Designing an antibody Fv against a Paenibacillus DUF2653 protein

The target, a DUF2653 domain-containing protein from Paenibacillus: MRLSEQEIINAICMHLAERKQLQPTQIEVEMMWDEDYGFSAEVHSEGRSYIIIASTIKEAIARYMLTQHNVEVISEQIHLQLNEEIVADIIYN

The starting antibody Fv: VH: EVKLVESGGDLVKPGGSLKLSCAASGFTISNYWMSWVRQTPDKRLEWVATIFPGSGDTYYPDSVKGRFTISRDNAKNTLYLQIDSLKSEDTAIYFCARSDDDEGMDYWGQGTSVTVSS VL: DIVMTQSPATLSVTPGDRVSLSCRASQTILSNFHWYQQKSHESPRLLIKFVSELQSGIPSRFSGSGSGSDFTLSINSVEPEDVGVYYCQNTLYARYTFGGGTKLEIK

Structure prediction before any mutation:
Amino acid sequence: MRLSEQEIINAICMHLAERKQLQPTQIEVEMMWDEDYGFSAEVHSEGRSYIIIASTIKEAIARYMLTQHNVEVISEQIHLQLNEEIVADIIYN
Amino acid sequence: EVKLVESGGDLVKPGGSLKLSCAASGFTISNYWMSWVRQTPDKRLEWVATIFPGSGDTYYPDSVKGRFTISRDNAKNTLYLQIDSLKSEDTAIYFCARSDDDEGMDYWGQGTSVTVSS
Amino acid sequence: DIVMTQSPATLSVTPGDRVSLSCRASQTILSNFHWYQQKSHESPRLLIKFVSELQSGIPSRFSGSGSGSDFTLSINSVEPEDVGVYYCQNTLYARYTFGGGTKLEIK
């Protein structure tokens, strides 16, 4: 199963909105990749910008998979990939 | 009430090993970012390990990577730090700390003292 | 590693003074930045998260400001209970670094 970049962004917005008691539309997210830091996202919310790391992104994806697809996944099953866009592959080994 | 209690600090010789414990109550440790931070004799704070919620991915600074291992026992709600190949610069008070994601470390234990002396 | 440089190292004040403590990061860290207070014989206490968000239970005389690489903790009117060491913290990419601390003391 593969999540598009927009689906990953939606997962992050839903995760952070629930945690901060905001609406998902109040949160803006830009996905990023860097050779030194790997996958991350810049979040703009409540007038500030900050970086979240791959572990937070995967936590958001895991919650999204449970709530939207009724599938339990663990971090080791979630693989962020840099293609034409950033995607997440859910892989069963 | 959220509470963190460290234990296991001791006087040890260089090259030895030590395992620190942090008993947590009032919350489930696997739902939070859990970290170890040490305070050296000169009062500087140095982060040494983090274990993330859920899967338990771990992060370390280069200065301790390969010697320090953070772990947790979810059934006991307890965080651990294994310190191997102890060096004199590992002498510090070791705190465990909780973070709700990227929100800063909102709860700290009282610390446990480690002294490495020949 | 991102180096956090705090100044001054020691600040001696009279109760009621308005004070500012400086922290500079060696590179831009956005808002991944927090302030802590440590009183004598105590553990650090989170004061301010994300540069300017006052932690619950912290007196409103404390405030934080700054952006990018330059950050300031302000105490509007210092009280005797504010004696202690103040640490800034970078959390960018979950690779935490602390400043060396500013000791606040009463004359």
């Amino acid at each position: 199963m593969r999540l598009s970049e927009q689906e990953i962004i939606n997962a992050i917005c839903m995760h952070l909105a629930e945690r901060k008691q905001l609406q998902p539309t109040q949160i803006e997210v830009e996905m990023m990749w860097d050779e030194d830091y790997g996958f991350s996202a810049e979040v703009h919310s409540e007038g500030r910008s900050y970086i979240i790391i791959a572990s937070t992104i995967k936590e958001a994806i895991a919650r999204y998979m449970l709530t939207q697809h009724n599938v339990e996944v663990i971090s080791e099953q979630i693989h962020l990939q840099l293609n034409e866009e950033i995607v997440a592959d859910i892989i069963y080994n | 009430e959220v509470k963190l209690v460290e234990s296991g600090g001791d006087l040890v010789k260089p090259g030895g090993s030590l395992k620190l414990s942090c008993a947590a109550s009032g919350f489930t440790i696997s739902n939070y970012w859990m970290s170890w931070v040490r305070q050296t004799p000169d009062k500087r704070l140095e982060w040494v390990a983090t274990i993330f919620p859920g899967s338990g991915d771990t992060y370390y600074p280069d200065s301790v990577k390969g010697r320090f291992t953070i772990s947790r026992d979810n059934a006991k709600n307890t965080l651990y730090l294994q310190i191997d190949s102890l060096k004199s610069e590992d002498t510090a008070i070791y705190f465990c700390a909780r973070s709700d994601d990227d929100e800063g470390m909102d709860y700290w234990g009282q610390g446990t003292s480690v002294t490495v002396s020949s | 590693d991102i180096v956090m440089t705090q100044s001054p190292a020691t600040l001696s004040v009279t109760p009621g003074d308005r004070v500012s403590l400086s922290c500079r990061a060696s590179q831009t860290i956005l808002s991944n930045f927090h302030w802590y207070q440590q009183k004598s014989h105590e553990s650090p206490r989170l004061l301010i998260k994300f540069v300017s968000e006052l932690q619950s239970g912290i007196p409103s005389r404390f405030s934080g400001s700054g952006s990018g690489s330059d950050f300031t903790l302000s105490i509007n009117s210092v009280e005797p209970e504010d004696v202690g060491v103040y640490y800034c913290q970078n959390t960018l990419y979950a690779r935490y670094t602390f400043g060396g601390g500013t000791k606040l003391e009463i004359k």

The site spans target strand residues, notably R48 through I53 with Y37, S40 and E42, and helix residues including R19, K20, S55 and T56. The light chain lies along the R48 to I53 strand, while the heavy chain reaches target I53 and the helices. Numbering is sequential along each chain and follows no antibody scheme. All structures and outcomes here are computed predictions, untested by experiment. Each mutant is made from and compared with the current lead, initially the starting design.

1. What happens with heavy-chain E103->W and light-chain F50->Y? Predicted binding is weaker, and neither is kept. E103 forms a salt bridge with target K20, whereas tryptophan finds no lasting partner. The tyrosine rests against target R48 and Y50 just as phenylalanine does. The lost charge pair is the likelier cause, though the replacements are not tested separately.

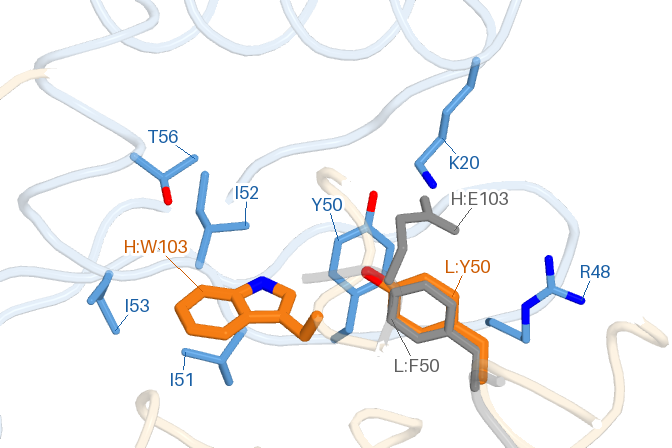
Light-chain F50->Y and heavy-chain E103->W near target K20, R48 and Y50, with old side chains gray, new ones orange and target residues blue. The close-ups each come from a single predicted structure, whose polar contacts are dashed; the description keeps to bonds found in a majority of the models.

2. How does light-chain E53->P fare? It is predicted to be harmless but no help, so the lead stands. Proline gives up a salt bridge to target R48 but still touches that residue, and it removes a negative charge close to target E46. The loss and the relief may cancel.

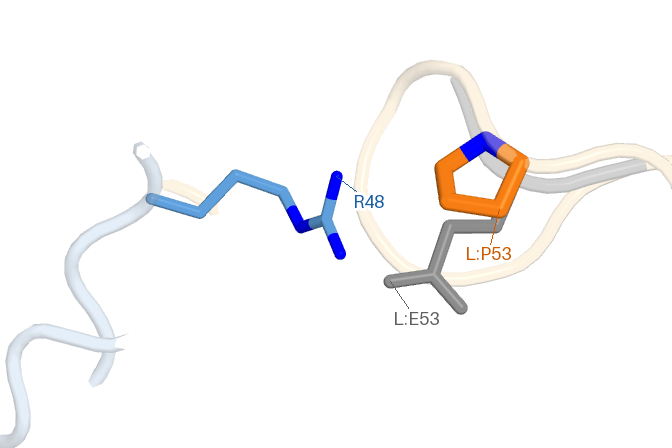
Light-chain E53->P beside target R48.

3. What comes of heavy-chain D57->W and D101->N with light-chain Y93->K and A94->M? Computed binding goes down sharply, and the set is dropped. In the lead, D57 hydrogen-bonds to target S55 and S75, and D101 to target T56. Y93 lies across target Y37, S40, I51 and I53, and A94 touches that same isoleucine. The mutant cannot be placed reliably, so its contacts are unknown and no single replacement can be blamed.

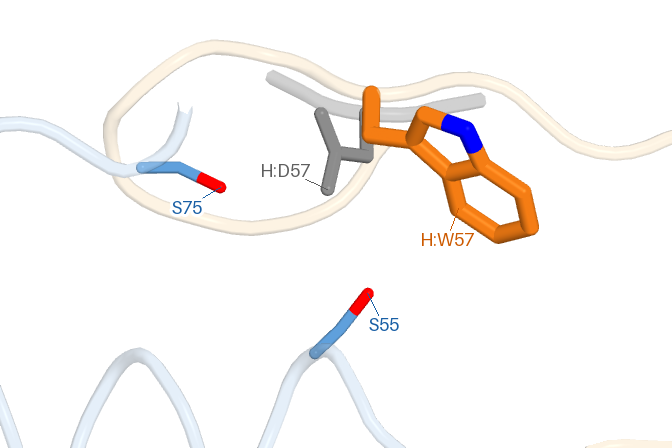
Heavy-chain D57->W, laid onto the lead's pose, with target S55 and S75.

4. What about heavy-chain D101->T with light-chain N32->F, F50->Q and A94->R? The combination is predicted to be very harmful and is discarded. Its binding position is uncertain, leaving only the old contacts as a guide. Phenylalanine lacks the amide of N32, which hydrogen-bonds to the backbone of target I51, and glutamine lacks the ring that meets target R48 and Y50. The contacts of D101 with target T56 and A94 with target I53 are also at risk.

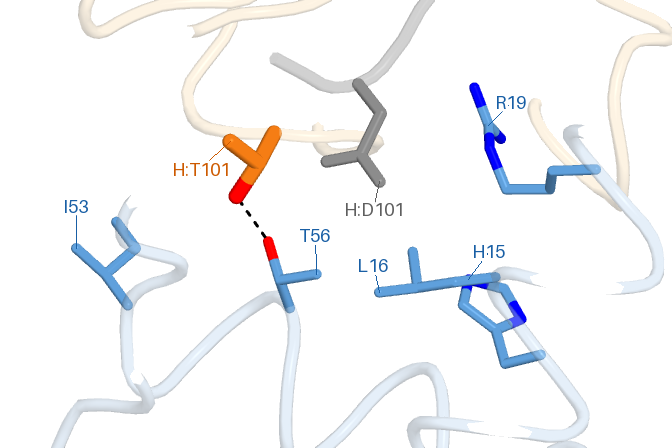
Heavy-chain D101->T among target H15, R19, I53 and T56.

5. What do heavy-chain D100->S and light-chain S31->R do? Predicted binding is much weaker, so the lead is unchanged. Heavy-chain position 100 only grazes target R19 before and after. Light-chain S31 hydrogen-bonds to target S49, including backbone to backbone, and arginine loses this pairing while still touching target R48. Both replacements also make the binder more positive near target arginines, which may add to the cost.

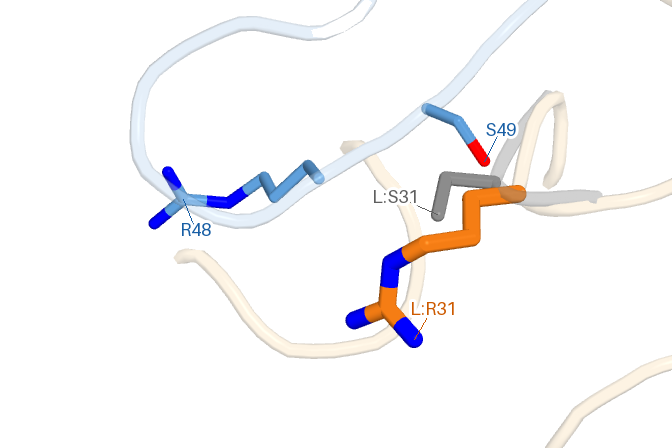
Light-chain S31->R beside target R48 and S49.

6. And light-chain S31->D? Computed binding goes up, and this mutant becomes the current lead. Aspartate keeps the hydrogen bonds to target S49 and the contact with target R48, while light-chain L30 now reaches target S49 too. No salt bridge from D31 is seen, but a short, negative side chain plausibly suits the neighboring arginine without disturbing the backbone pairing.

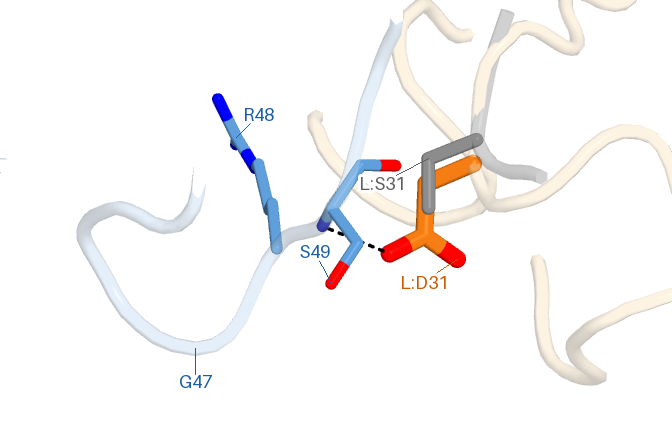
Light-chain S31->D with target G47, R48 and S49.

7. What is the effect of light-chain A94->M alone? It is computed to be unfavorable, and alanine stays. Both side chains touch target I53, so the extra length finds no new partner. Heavy-chain F52 gains contact with target E59, but light-chain R95 loses a hydrogen bond to the backbone of target D36. The bulkier residue may nudge its loop out of place.

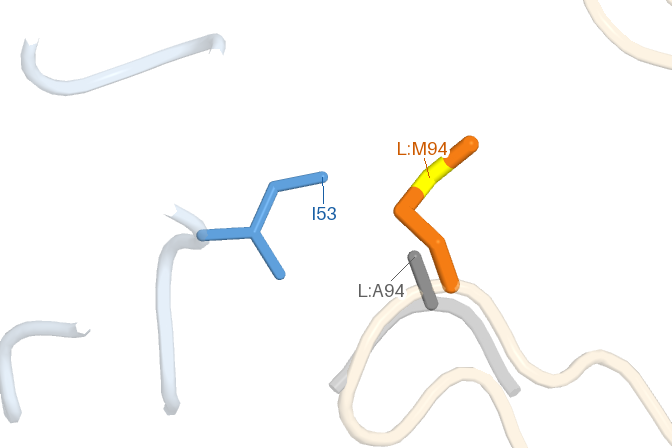
Light-chain A94->M next to target I53.

8. How does heavy-chain D102->P compare? Computed binding is about level, and the replacement is not adopted. Aspartate only brushes the target strand, whereas proline settles against target Y50 and I52. Elsewhere, hydrogen bonds come and go, and salt bridges are lost from heavy-chain D101 to target R19 and from light-chain E53 to target R48. Closer packing seems to be offset by fewer charge pairs.

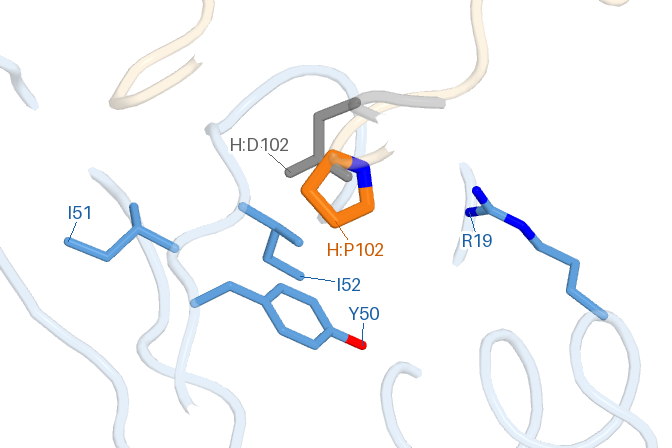
Heavy-chain D102->P near target R19, Y50, I51 and I52.

9. What follows from heavy-chain D100->N with light-chain Y93->V? Computed binding falls steeply, and both are set aside. In the current lead, D100 forms a salt bridge with target R19, which neutral asparagine cannot make. Valine is probably too short to span target Y37, S40, I51 and I53 as tyrosine does. No dependable complex emerges, and either loss could be responsible.

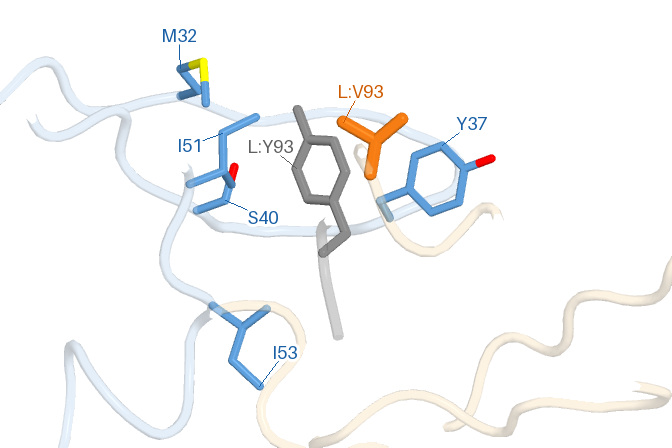
Light-chain Y93->V facing target Y37, S40, I51 and I53.

10. What happens with light-chain D31->G and A94->G? The pair is predicted to be harmful and is not kept. G31 retains the backbone pairing with target S49, but loses the additional hydrogen bond there and the contact with target R48. G94 scarcely reaches target I53. New heavy-chain contacts with target S75 and R48 evidently do not make up for the missing side chains or, perhaps, for looser loops.

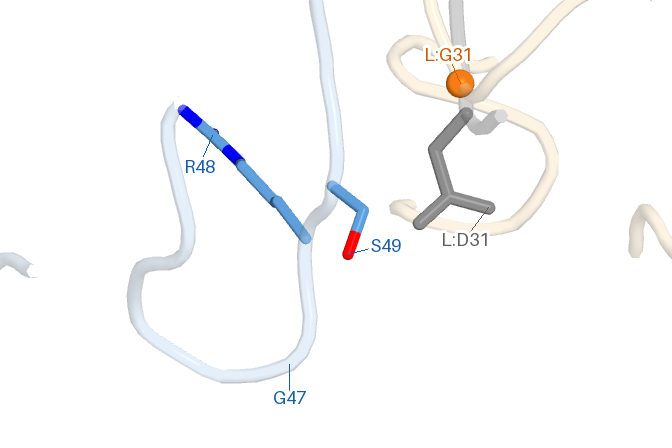
Light-chain D31->G with target G47, R48 and S49.

11. What about heavy-chain D100->E and D101->E? Predicted binding is stronger, and both enter the lead. E101 keeps the salt bridge to target R19, hydrogen-bonds to target H15 and touches target T56, although it nears the like-charged target E59. E100 loses its own bridge to target R19, as does heavy-chain E103 to target K20. The longer reach of E101 may explain the gain, but neither replacement is tested alone.

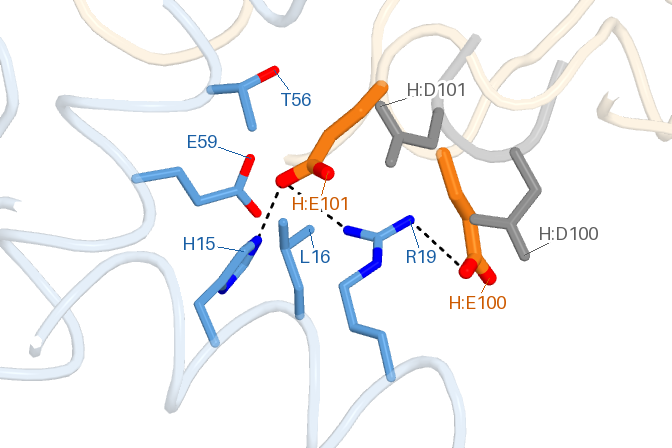
Heavy-chain D100->E and D101->E among target H15, R19, T56 and E59.

12. What comes of heavy-chain S30->T, W33->L and D102->E with light-chain N32->Q? The set is computed to be favorable and carries forward whole. Where D102 only skims the strand, E102 forms salt bridges with target R19 and K20 and lies against target Y50. Q32 preserves the contacts of asparagine, and heavy-chain position 30 stays clear of the target. L33 gives up the contacts of tryptophan with target I53 and S55, while heavy-chain Y59 and D57 pick them up. The new charge pairs are a plausible but unisolated cause.

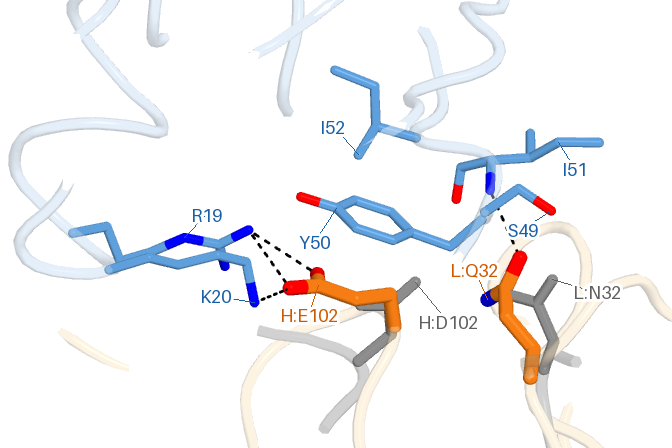
Heavy-chain D102->E and light-chain N32->Q near target R19, K20, Y50 and I51, with the old binder laid onto the new pose.

13. How do heavy-chain F52->L and E100->Q fare with light-chain L30->I and L92->I? Predicted binding is far weaker, and the lead holds. L52 loses target I53 and hardly meets target S55. E100, which bridges to target R19 in this lead, gives way to a glutamine that only hydrogen-bonds there. I30 loses target E42 and S49, I92 pulls back from target I51, and light-chain D31 loses its backbone pairing. These conservative-looking replacements may simply add up.

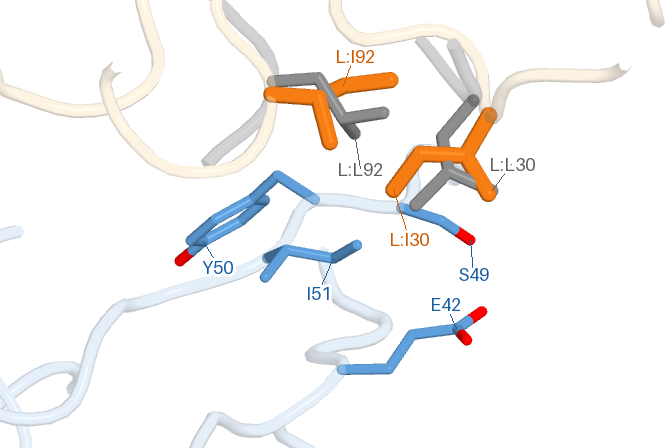
Light-chain L30->I and L92->I with target E42, S49, Y50 and I51.

14. And heavy-chain F52->M? Predicted binding is essentially unchanged, so phenylalanine remains. Methionine covers the same target residues, I53 and S55, and a hydrogen bond to the latter shifts from heavy-chain Y59 to heavy-chain S55. Nonpolar reach seems to matter more here than an aromatic ring.

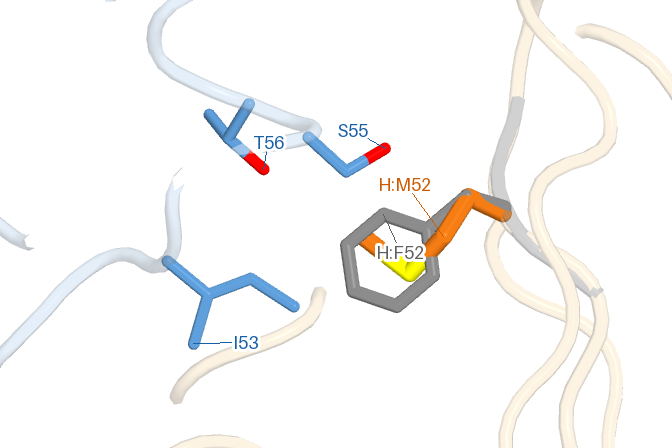
Heavy-chain F52->M beside target I53, S55 and T56.

15. What do heavy-chain E100->D and light-chain Q32->N do? These reversions are predicted to be harmless, with no gain, and are not adopted. D100 still bridges to target R19, and N32 still touches target Y50 and hydrogen-bonds to the backbone of target I51. Heavy-chain E101 swings from the strand toward target R19. Both positions appear to accept either length when the chemistry is preserved.

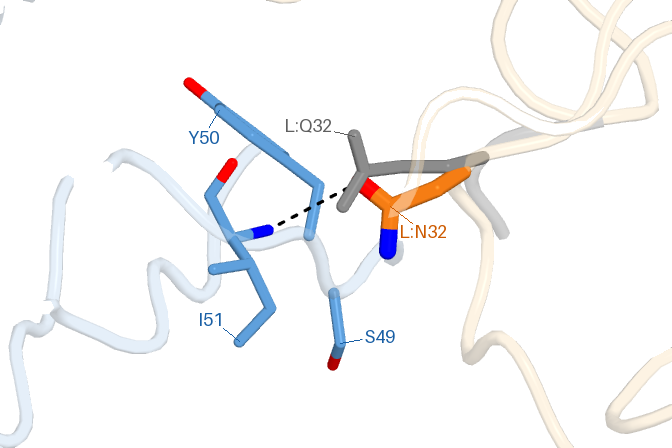
Light-chain Q32->N with target S49, Y50 and I51.

The best design overall is mutant 12, with a confidently modelled interface and far stronger predicted binding than the start. It carries heavy-chain S30->T, W33->L, D100->E, D101->E and D102->E, and light-chain S31->D and N32->Q.

Its sequence: VH: EVKLVESGGDLVKPGGSLKLSCAASGFTITNYLMSWVRQTPDKRLEWVATIFPGSGDTYYPDSVKGRFTISRDNAKNTLYLQIDSLKSEDTAIYFCARSEEEEGMDYWGQGTSVTVSS VL: DIVMTQSPATLSVTPGDRVSLSCRASQTILDQFHWYQQKSHESPRLLIKFVSELQSGIPSRFSGSGSGSDFTLSINSVEPEDVGVYYCQNTLYARYTFGGGTKLEIK

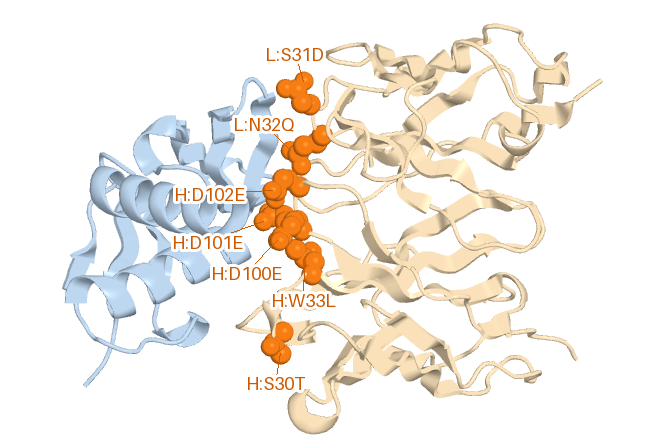
The final complex, with the target pale blue, the binder pale orange and side chains that differ from the start as orange spheres.

Against this target, the predictions favor an acidic heavy-chain loop at positions 100 to 103. E100, E102 and E103 pair with target R19 or K20, while E101 hydrogen-bonds to target T56 and the backbone of target I53. Along the strand, they favor light-chain D31 beside target R48, paired with target S49, and an amide at light-chain position 32 for the backbone of target I51.

Light-chain L30, F50, L92 and Y93 cover the strand surface, and light-chain position 94 does best as alanine. Heavy-chain position 52 takes phenylalanine or methionine over target I53 and S55, supported by hydrogen bonds from heavy-chain D57 and Y59.

The predictions disfavor methionine at light-chain position 94. On evidence from combined replacements only, they also argue against neutralizing heavy-chain position 100, 101 or 103, placing arginine or glycine at light-chain position 31, replacing light-chain Y93, or swapping the light-chain interface leucines for isoleucine.